A minibinder against a bacterial PilZ domain protein

The starting design was a 68-residue minibinder that lay against a bacterial PilZ domain-containing protein, using two helices and the long connection between them, which included a short strand. All structures, and the effect of each sequence change, were inferred by computation rather than measured.

Target sequence: MSTHVKPQTARPGVLSLNVSSRSALYAAYMPFLSHAGLFVPTSKHYTLGDEVFMLVQLMDDPTRHPVAGRVAWITPPGAQGGKTQGVGVQFADDDAGKVLRGRIEQILGSHLGSSRPRHTV

Starting design: SRRRERRFIRRFRRRLRFLRAIRRAGAFEPEPGAGKAVNGIPLIPMSFEETLRIFRESSLRLYRRLFQ

Folding the sequences together gives this model.
């Protein structure tokens, strides 16, 4: 009966964030997604596949990267292992996404191979 | 090429429409917890006008790099 009530669509807004350190960037970066992605701590409700727009600033770089993406991961409140509530946003397969991905990987360098825990794995 | 350039412009216009649709729907509200860093990732309050300005400026810069 509940499947006929109404569509559960969250209308996602713009996520604007600053990833303020290399350590925070490592923890948030999701290189294992097909176009890479970024984990965003938030208590706002999302559904997998939601389209989002992000403005991403990296540490001291004043550049704000506007990128489109889609929600590919959700960590609920109270998740086991002390994991932070939030969503993983997969970057769109476009030039803006490729620019941000390249910049992140430049910053992280050898840390991309680290075994340190991330927000998502 | 003119084909890649047209695709860029089409994607730019699509995202401009998406941003305007978010604003019209009243979904351009600040994220809860803005300003407080969570694991070094503070969410930043941002107006629609500022978001649009940044989007347009970044897109023009990228366009020039790719096609000029």
């Amino acid at each position: 009966m509940s499947t006929h009530v109404k569509p559960q669509t969250a209308r996602p807004g713009v996520l604007s964030l600053n990833v303020s350190s290399r350590s925070a960037l490592y923890a948030a970066y999701m290189p294992f997604l097909s176009h890479a992605g970024l984990f965003v701590p938030t208590s706002k409700h999302y559904t997998l596949g939601d389209e989002v727009f992000m403005l991403v600033q990296l540490m001291d770089d004043p550049t704000r990267h506007p990128v489109a993406g889609r929600v590919a991961w959700i960590t609920p409140p109270g998740a086991q292992g002390g994991k932070t509530q939030g969503v993983g946003v997969q970057f769109a397969d476009d030039d803006a996404g490729k620019v941000l991905r390249g910049r992140i990987e430049q910053i992280l360098g050898s840390h991309l191979g680290s075994s340190r825990p991330r927000h998502t794995v | 090429s003119r084909r890649r350039e047209r695709r860029f412009i089409r994607r730019f216009r699509r995202r401009l429409r998406f941003l305007r649709a978010i604003r019209r729907a009243g979904a351009f509200e600040p994220e809860p917890g803005a300003g407080k860093a969570v694991n070094g990732i503070p969410l930043i309050p941002m107006s629609f006008e500022e978001t649009l300005r940044i989007f347009r400026e970044s897109s023009l810069r990228l366009y020039r790099r790719l096609f000029q």

The binder's first helix crossed the target's strand residues E51 to F53 and reached the acidic D94. Its short strand and the adjoining loops made backbone hydrogen bonds with target S16, N18 and S20. Its second helix covered target F53, L55, R64 and P66 and extended to D95 and A96. Each variant was compared with the working design, meaning the best sequence up to that point.

P to N at position 42, in the binder's strand, was predicted to enhance affinity relative to the start. Proline had rested against target N18 and shared a backbone hydrogen bond with it; asparagine kept the bond but gave up the packing. Proline restricts the backbone and often fits strands poorly, so the gain may have come from a more relaxed strand, although the local contacts did not establish this. Elsewhere, binder R15 met target F53, and binder R14 lost its salt bridge to target E51. The change was carried forward.

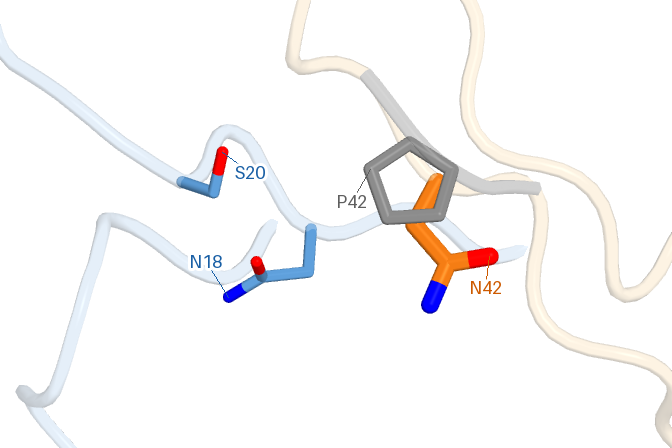
P to N at position 42 near target N18 and S20, with the old side chain gray, the new one orange and target residues blue. Here and below, any dashes link polar atoms that lie close in one sampled model; only those that persist from model to model count as bonds in the text.

R to N at position 15, in the first helix, pushed predicted binding upward. Arginine had lain against target F53 and A68 and formed a salt bridge with D94, whereas asparagine only grazed F53 and A68. Binder R11, a helical turn away, took up the bridge to target D94. The charge pairing thus survived, and a shorter side chain perhaps fitted more easily beside the nonpolar patch. This change also entered the working design.

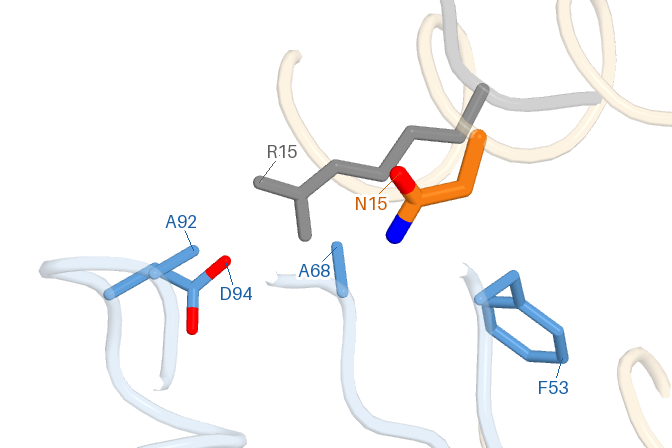
R to N at position 15, with target F53, A68, A92 and D94.

Modelled binding with L to W at position 62, in the second helix, worsened sharply. Leucine had fitted against A96 and V99 on a target helix, and tryptophan retained only V99. The salt bridge between binder R11 and target D94 also disappeared. The broad, rigid indole was probably too large for a site that accommodated leucine, and may have displaced the first helix as well. Leucine stayed.

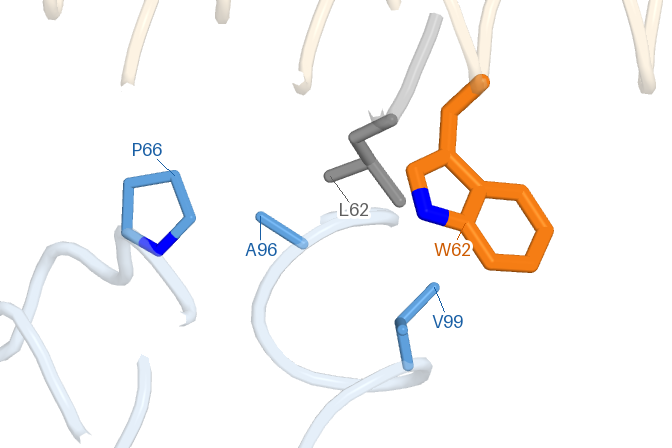
L to W at position 62, with target P66, A96 and V99.

I to K at position 54, also in the second helix, was predicted to leave affinity about the same. Isoleucine had touched target L55 and R64. Lysine lost L55 and remained against R64, bringing like charges together. That would ordinarily be unfavorable, but new contacts elsewhere, including binder F8 with target D95, may have compensated. The working design kept isoleucine.

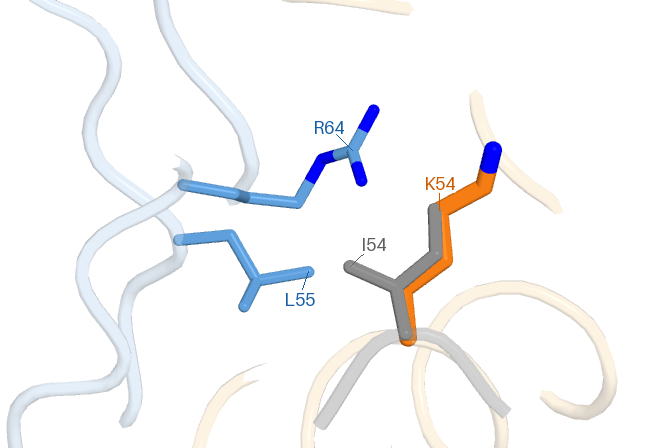
I to K at position 54, beside target L55 and R64.

Basically, A to E at position 27, in the loop after the first helix, moved predicted binding nowhere. Alanine had no consistent partner in the working design, and glutamate merely brushed target P12. The added carboxylate formed no salt bridge and presumably remained in water, at little cost or benefit. The change was set aside.

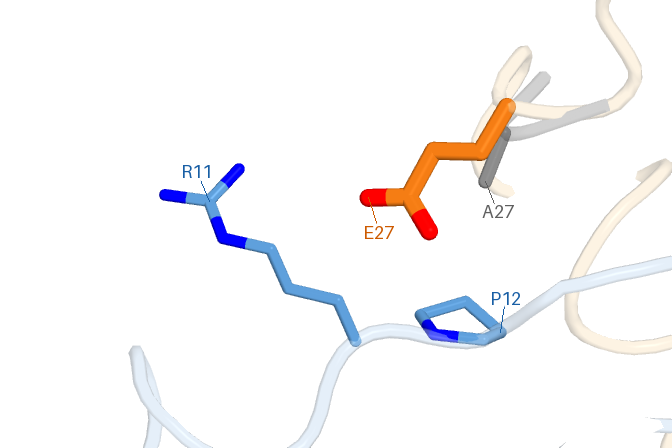
A to E at position 27, near target R11 and P12.

Computed binding with I to A at position 22, late in the first helix, improved. Both side chains sat against target P12. With alanine, however, binder A25 gained a hydrogen bond through the backbone to target R11, and binder F18 reached target V52, while a few contacts, such as binder L19 with target V14, lapsed. A methyl group plausibly let the helix settle more comfortably against this target loop. Alanine joined the working design.

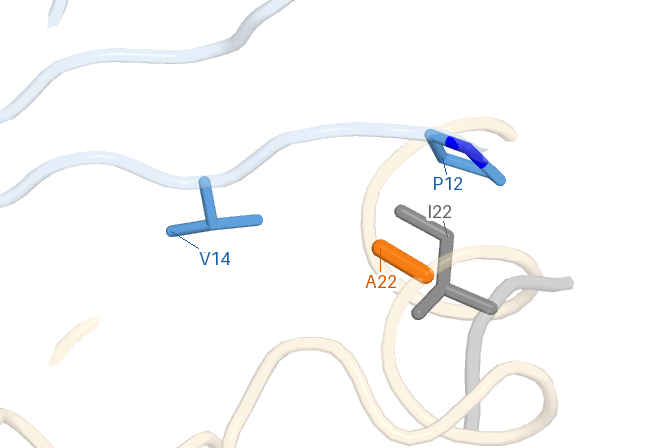
I to A at position 22, with target P12 and V14.

L to M at position 43, in the binder's strand, was expected to preserve affinity. Leucine had only skimmed target S16, L17, V40 and P41, while the more flexible methionine nestled against target L15, L17 and V40. The closer nonpolar contact brought no clear advantage, suggesting that the interface depended little on this side chain. Leucine was retained.

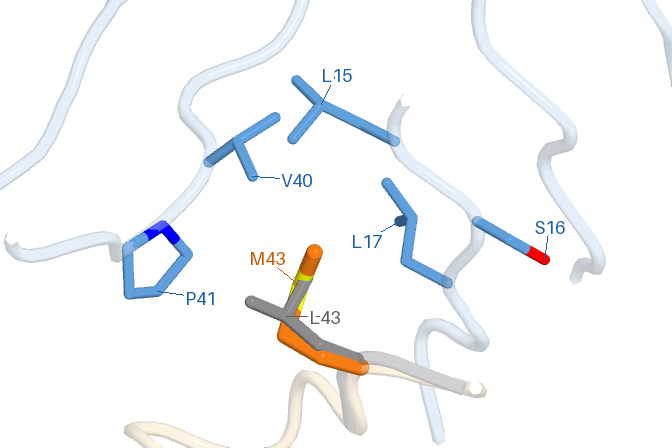
L to M at position 43, among target L15, S16, L17, V40 and P41.

F to Y at position 55, in the second helix, left modelled binding essentially where it was. Either ring lay against target F53 and P66. The aromatic surface common to both residues appeared to do the work, since tyrosine's hydroxyl found no hydrogen bond on the target. The working design kept phenylalanine.

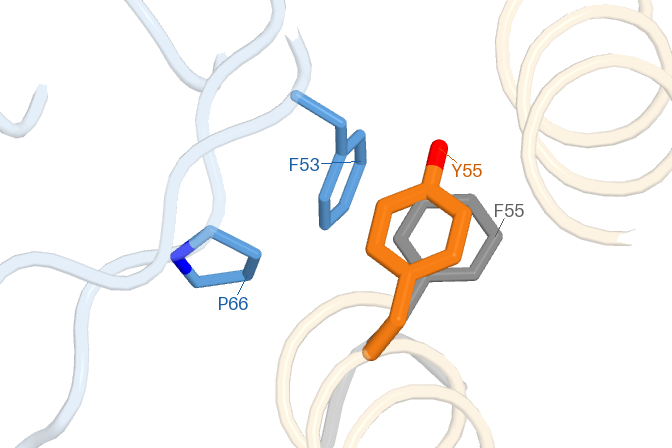
F to Y at position 55, with target F53 and P66.

Predicted binding with V to S at position 38, in the loop before the strand, held. Serine leaned on target P41 as valine had, and binder N42 gained a hydrogen bond to target N18. A small polar residue seemed to serve this spot about as well as a branched nonpolar one. The change was not adopted.

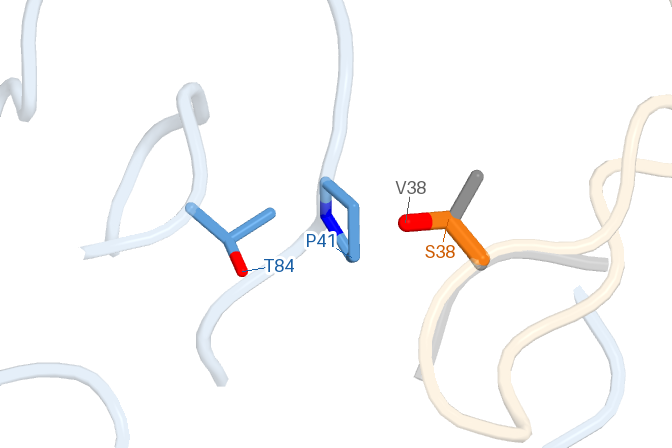
V to S at position 38, near target P41 and T84.

R to K at position 11 of the binder's first helix was predicted to maintain the affinity of the working design. Lysine reproduced arginine's salt bridge to target D94 and also rested against that residue. Positive charge on a long side chain apparently sufficed, whichever group carried it. Arginine remained.

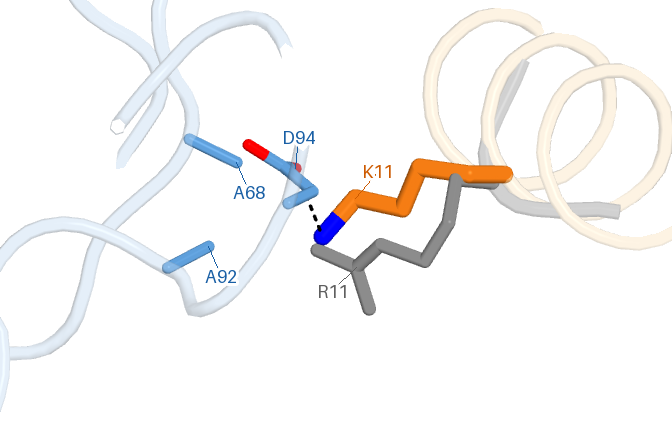
R to K at binder position 11, with target A68, A92 and D94.

A to F at position 22 pushed computed binding downward. Phenylalanine touched target R11 as well as alanine's partner, P12. Yet binder A25 lost its hydrogen bond to target R11, binder F18 left target V52, and binder F8 left target D95, all contacts that had appeared with alanine. Since both isoleucine and phenylalanine fared worse than alanine, bulk here probably hindered the seating of the first helix. Alanine was kept.

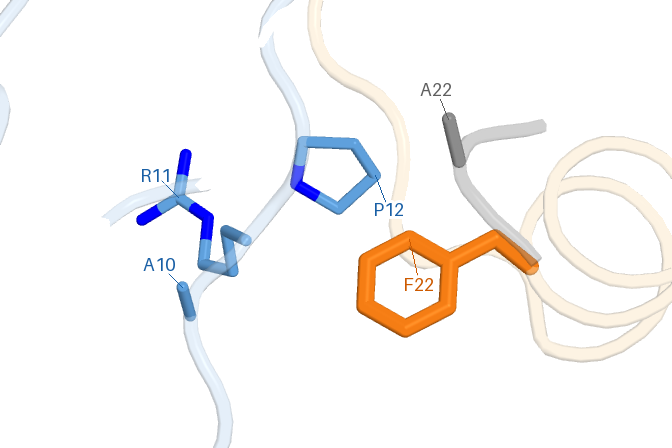
A to F at position 22, with target A10, R11 and P12 and the old binder superimposed on the new pose.

Modelled binding with F to K at position 8, early in the first helix, worsened. The ring had lain against target D95, and lysine formed a salt bridge with it instead. At the same time, binder R4 lost its own bridge to target D95, and binder R7 lost a hydrogen bond to the backbone of target D93. In a helix already rich in arginine, the new charge may simply have replaced an existing ion pair while sacrificing the ring's packing. Phenylalanine stayed.

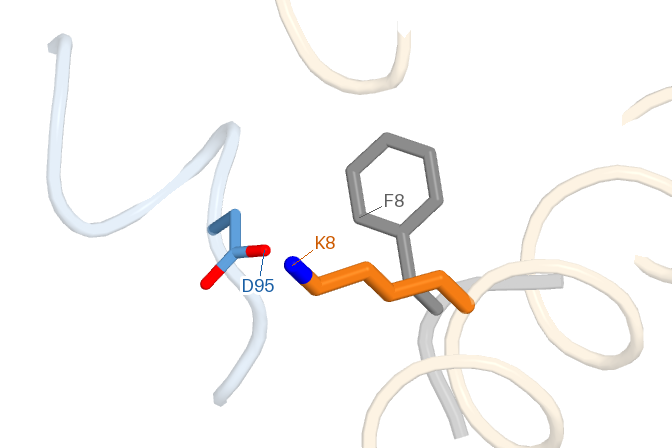
F to K at position 8, beside target D95.

R to K at position 7, in the same helix, was predicted to preserve affinity. Arginine had donated a hydrogen bond to the backbone of target D93, which lysine scarcely reached. The bridge from binder R4 to target D95 was lost too. These polar contacts therefore seemed dispensable, which hinted that their loss alone did not explain the result at position 8. The working design was unchanged.

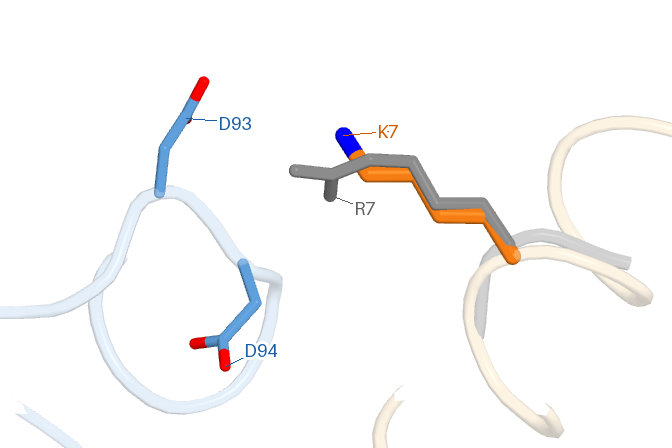
R to K at position 7, near target D93 and D94.

Basically, F to L at position 18, in the first helix, shifted predicted binding neither way. Phenylalanine had spanned target P12, E51, V52 and F53, and leucine retained all but V52. An aliphatic side chain apparently covered enough of this surface to stand in for the ring. The change was not carried forward.

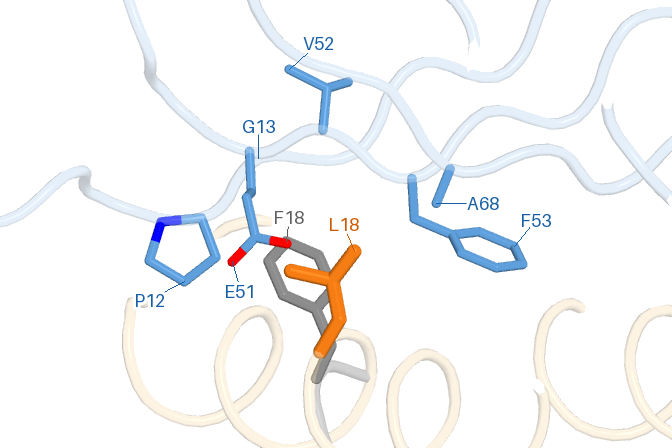
F to L at position 18, with target P12, G13, E51, V52, F53 and A68.

Computed binding with A to I at position 21, also in the first helix, held steady. Both residues made only glancing contact with target P12, so the extra bulk probably lay clear of the interface, unlike that at position 22. The hydrogen bond from binder A25 to target R11 vanished without a clear penalty, suggesting that it was not the sole reason alanine had done well next door. Position 21 remained alanine.

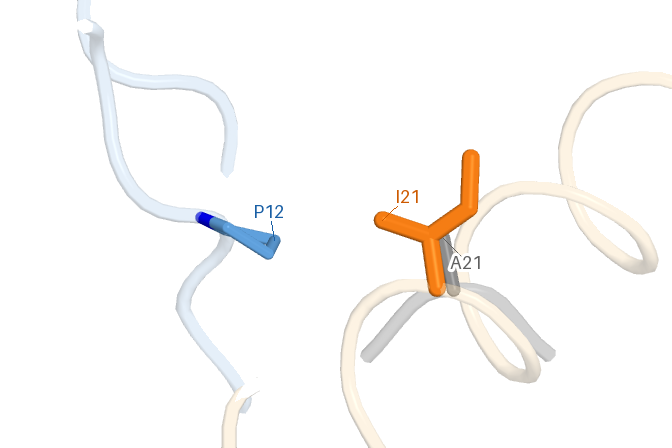
A to I at position 21, beside target P12.

L to K at position 43, in the strand, was expected to leave affinity much as it was. In place of leucine's light contacts, lysine formed hydrogen bonds with target T42 and the backbone of target P41. Such bonds compete with water and may have yielded little net gain. As with methionine, closer contact made little difference, and leucine stayed.

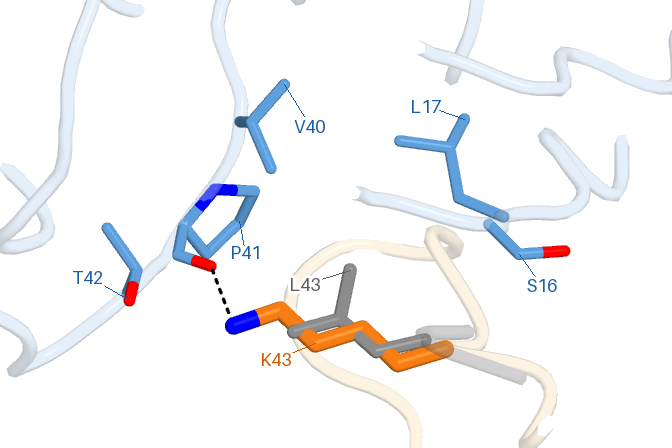
L to K at position 43, among target S16, L17, V40, P41 and T42.

The best design overall combined P to N at position 42, R to N at position 15 and I to A at position 22. It was predicted to bind far better than the start, and its interface was modelled with confidence.

Final design: SRRRERRFIRRFRRNLRFLRAARRAGAFEPEPGAGKAVNGINLIPMSFEETLRIFRESSLRLYRRLFQ

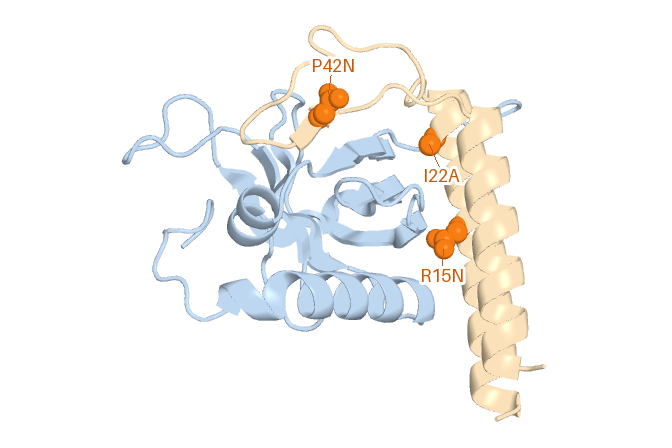
The whole final complex, with the target pale blue, the binder pale orange and the side chains that differ from the start as orange spheres.

The predictions favored a binder that paired its backbone with target S16, N18 and S20 through positions 40, 42 and 44, with asparagine preferred to proline at 42. Nonpolar side chains covered the target surface around F53, L55 and P66. Among these, binder position 18 accepted phenylalanine or leucine, 55 accepted phenylalanine or tyrosine, and 54 tolerated even lysine. Binder L19, M46 and T51 shared that surface, and I41 lay against target L17, V19 and P41, but their importance went untested.

Around target D94 to V99, the predictions favored phenylalanine over lysine at binder position 8, asparagine over arginine at 15 and leucine at 62, while either arginine or lysine at 11 supplied the salt bridge to target D94. Against target P12, they favored a small residue at binder position 22. The changes to avoid were tryptophan at 62 above all, bulk at 22, and trading the ring at 8 for another positive charge. Those tried at binder positions 7, 21, 27, 38 and 43 made little predicted difference, even where they added contacts.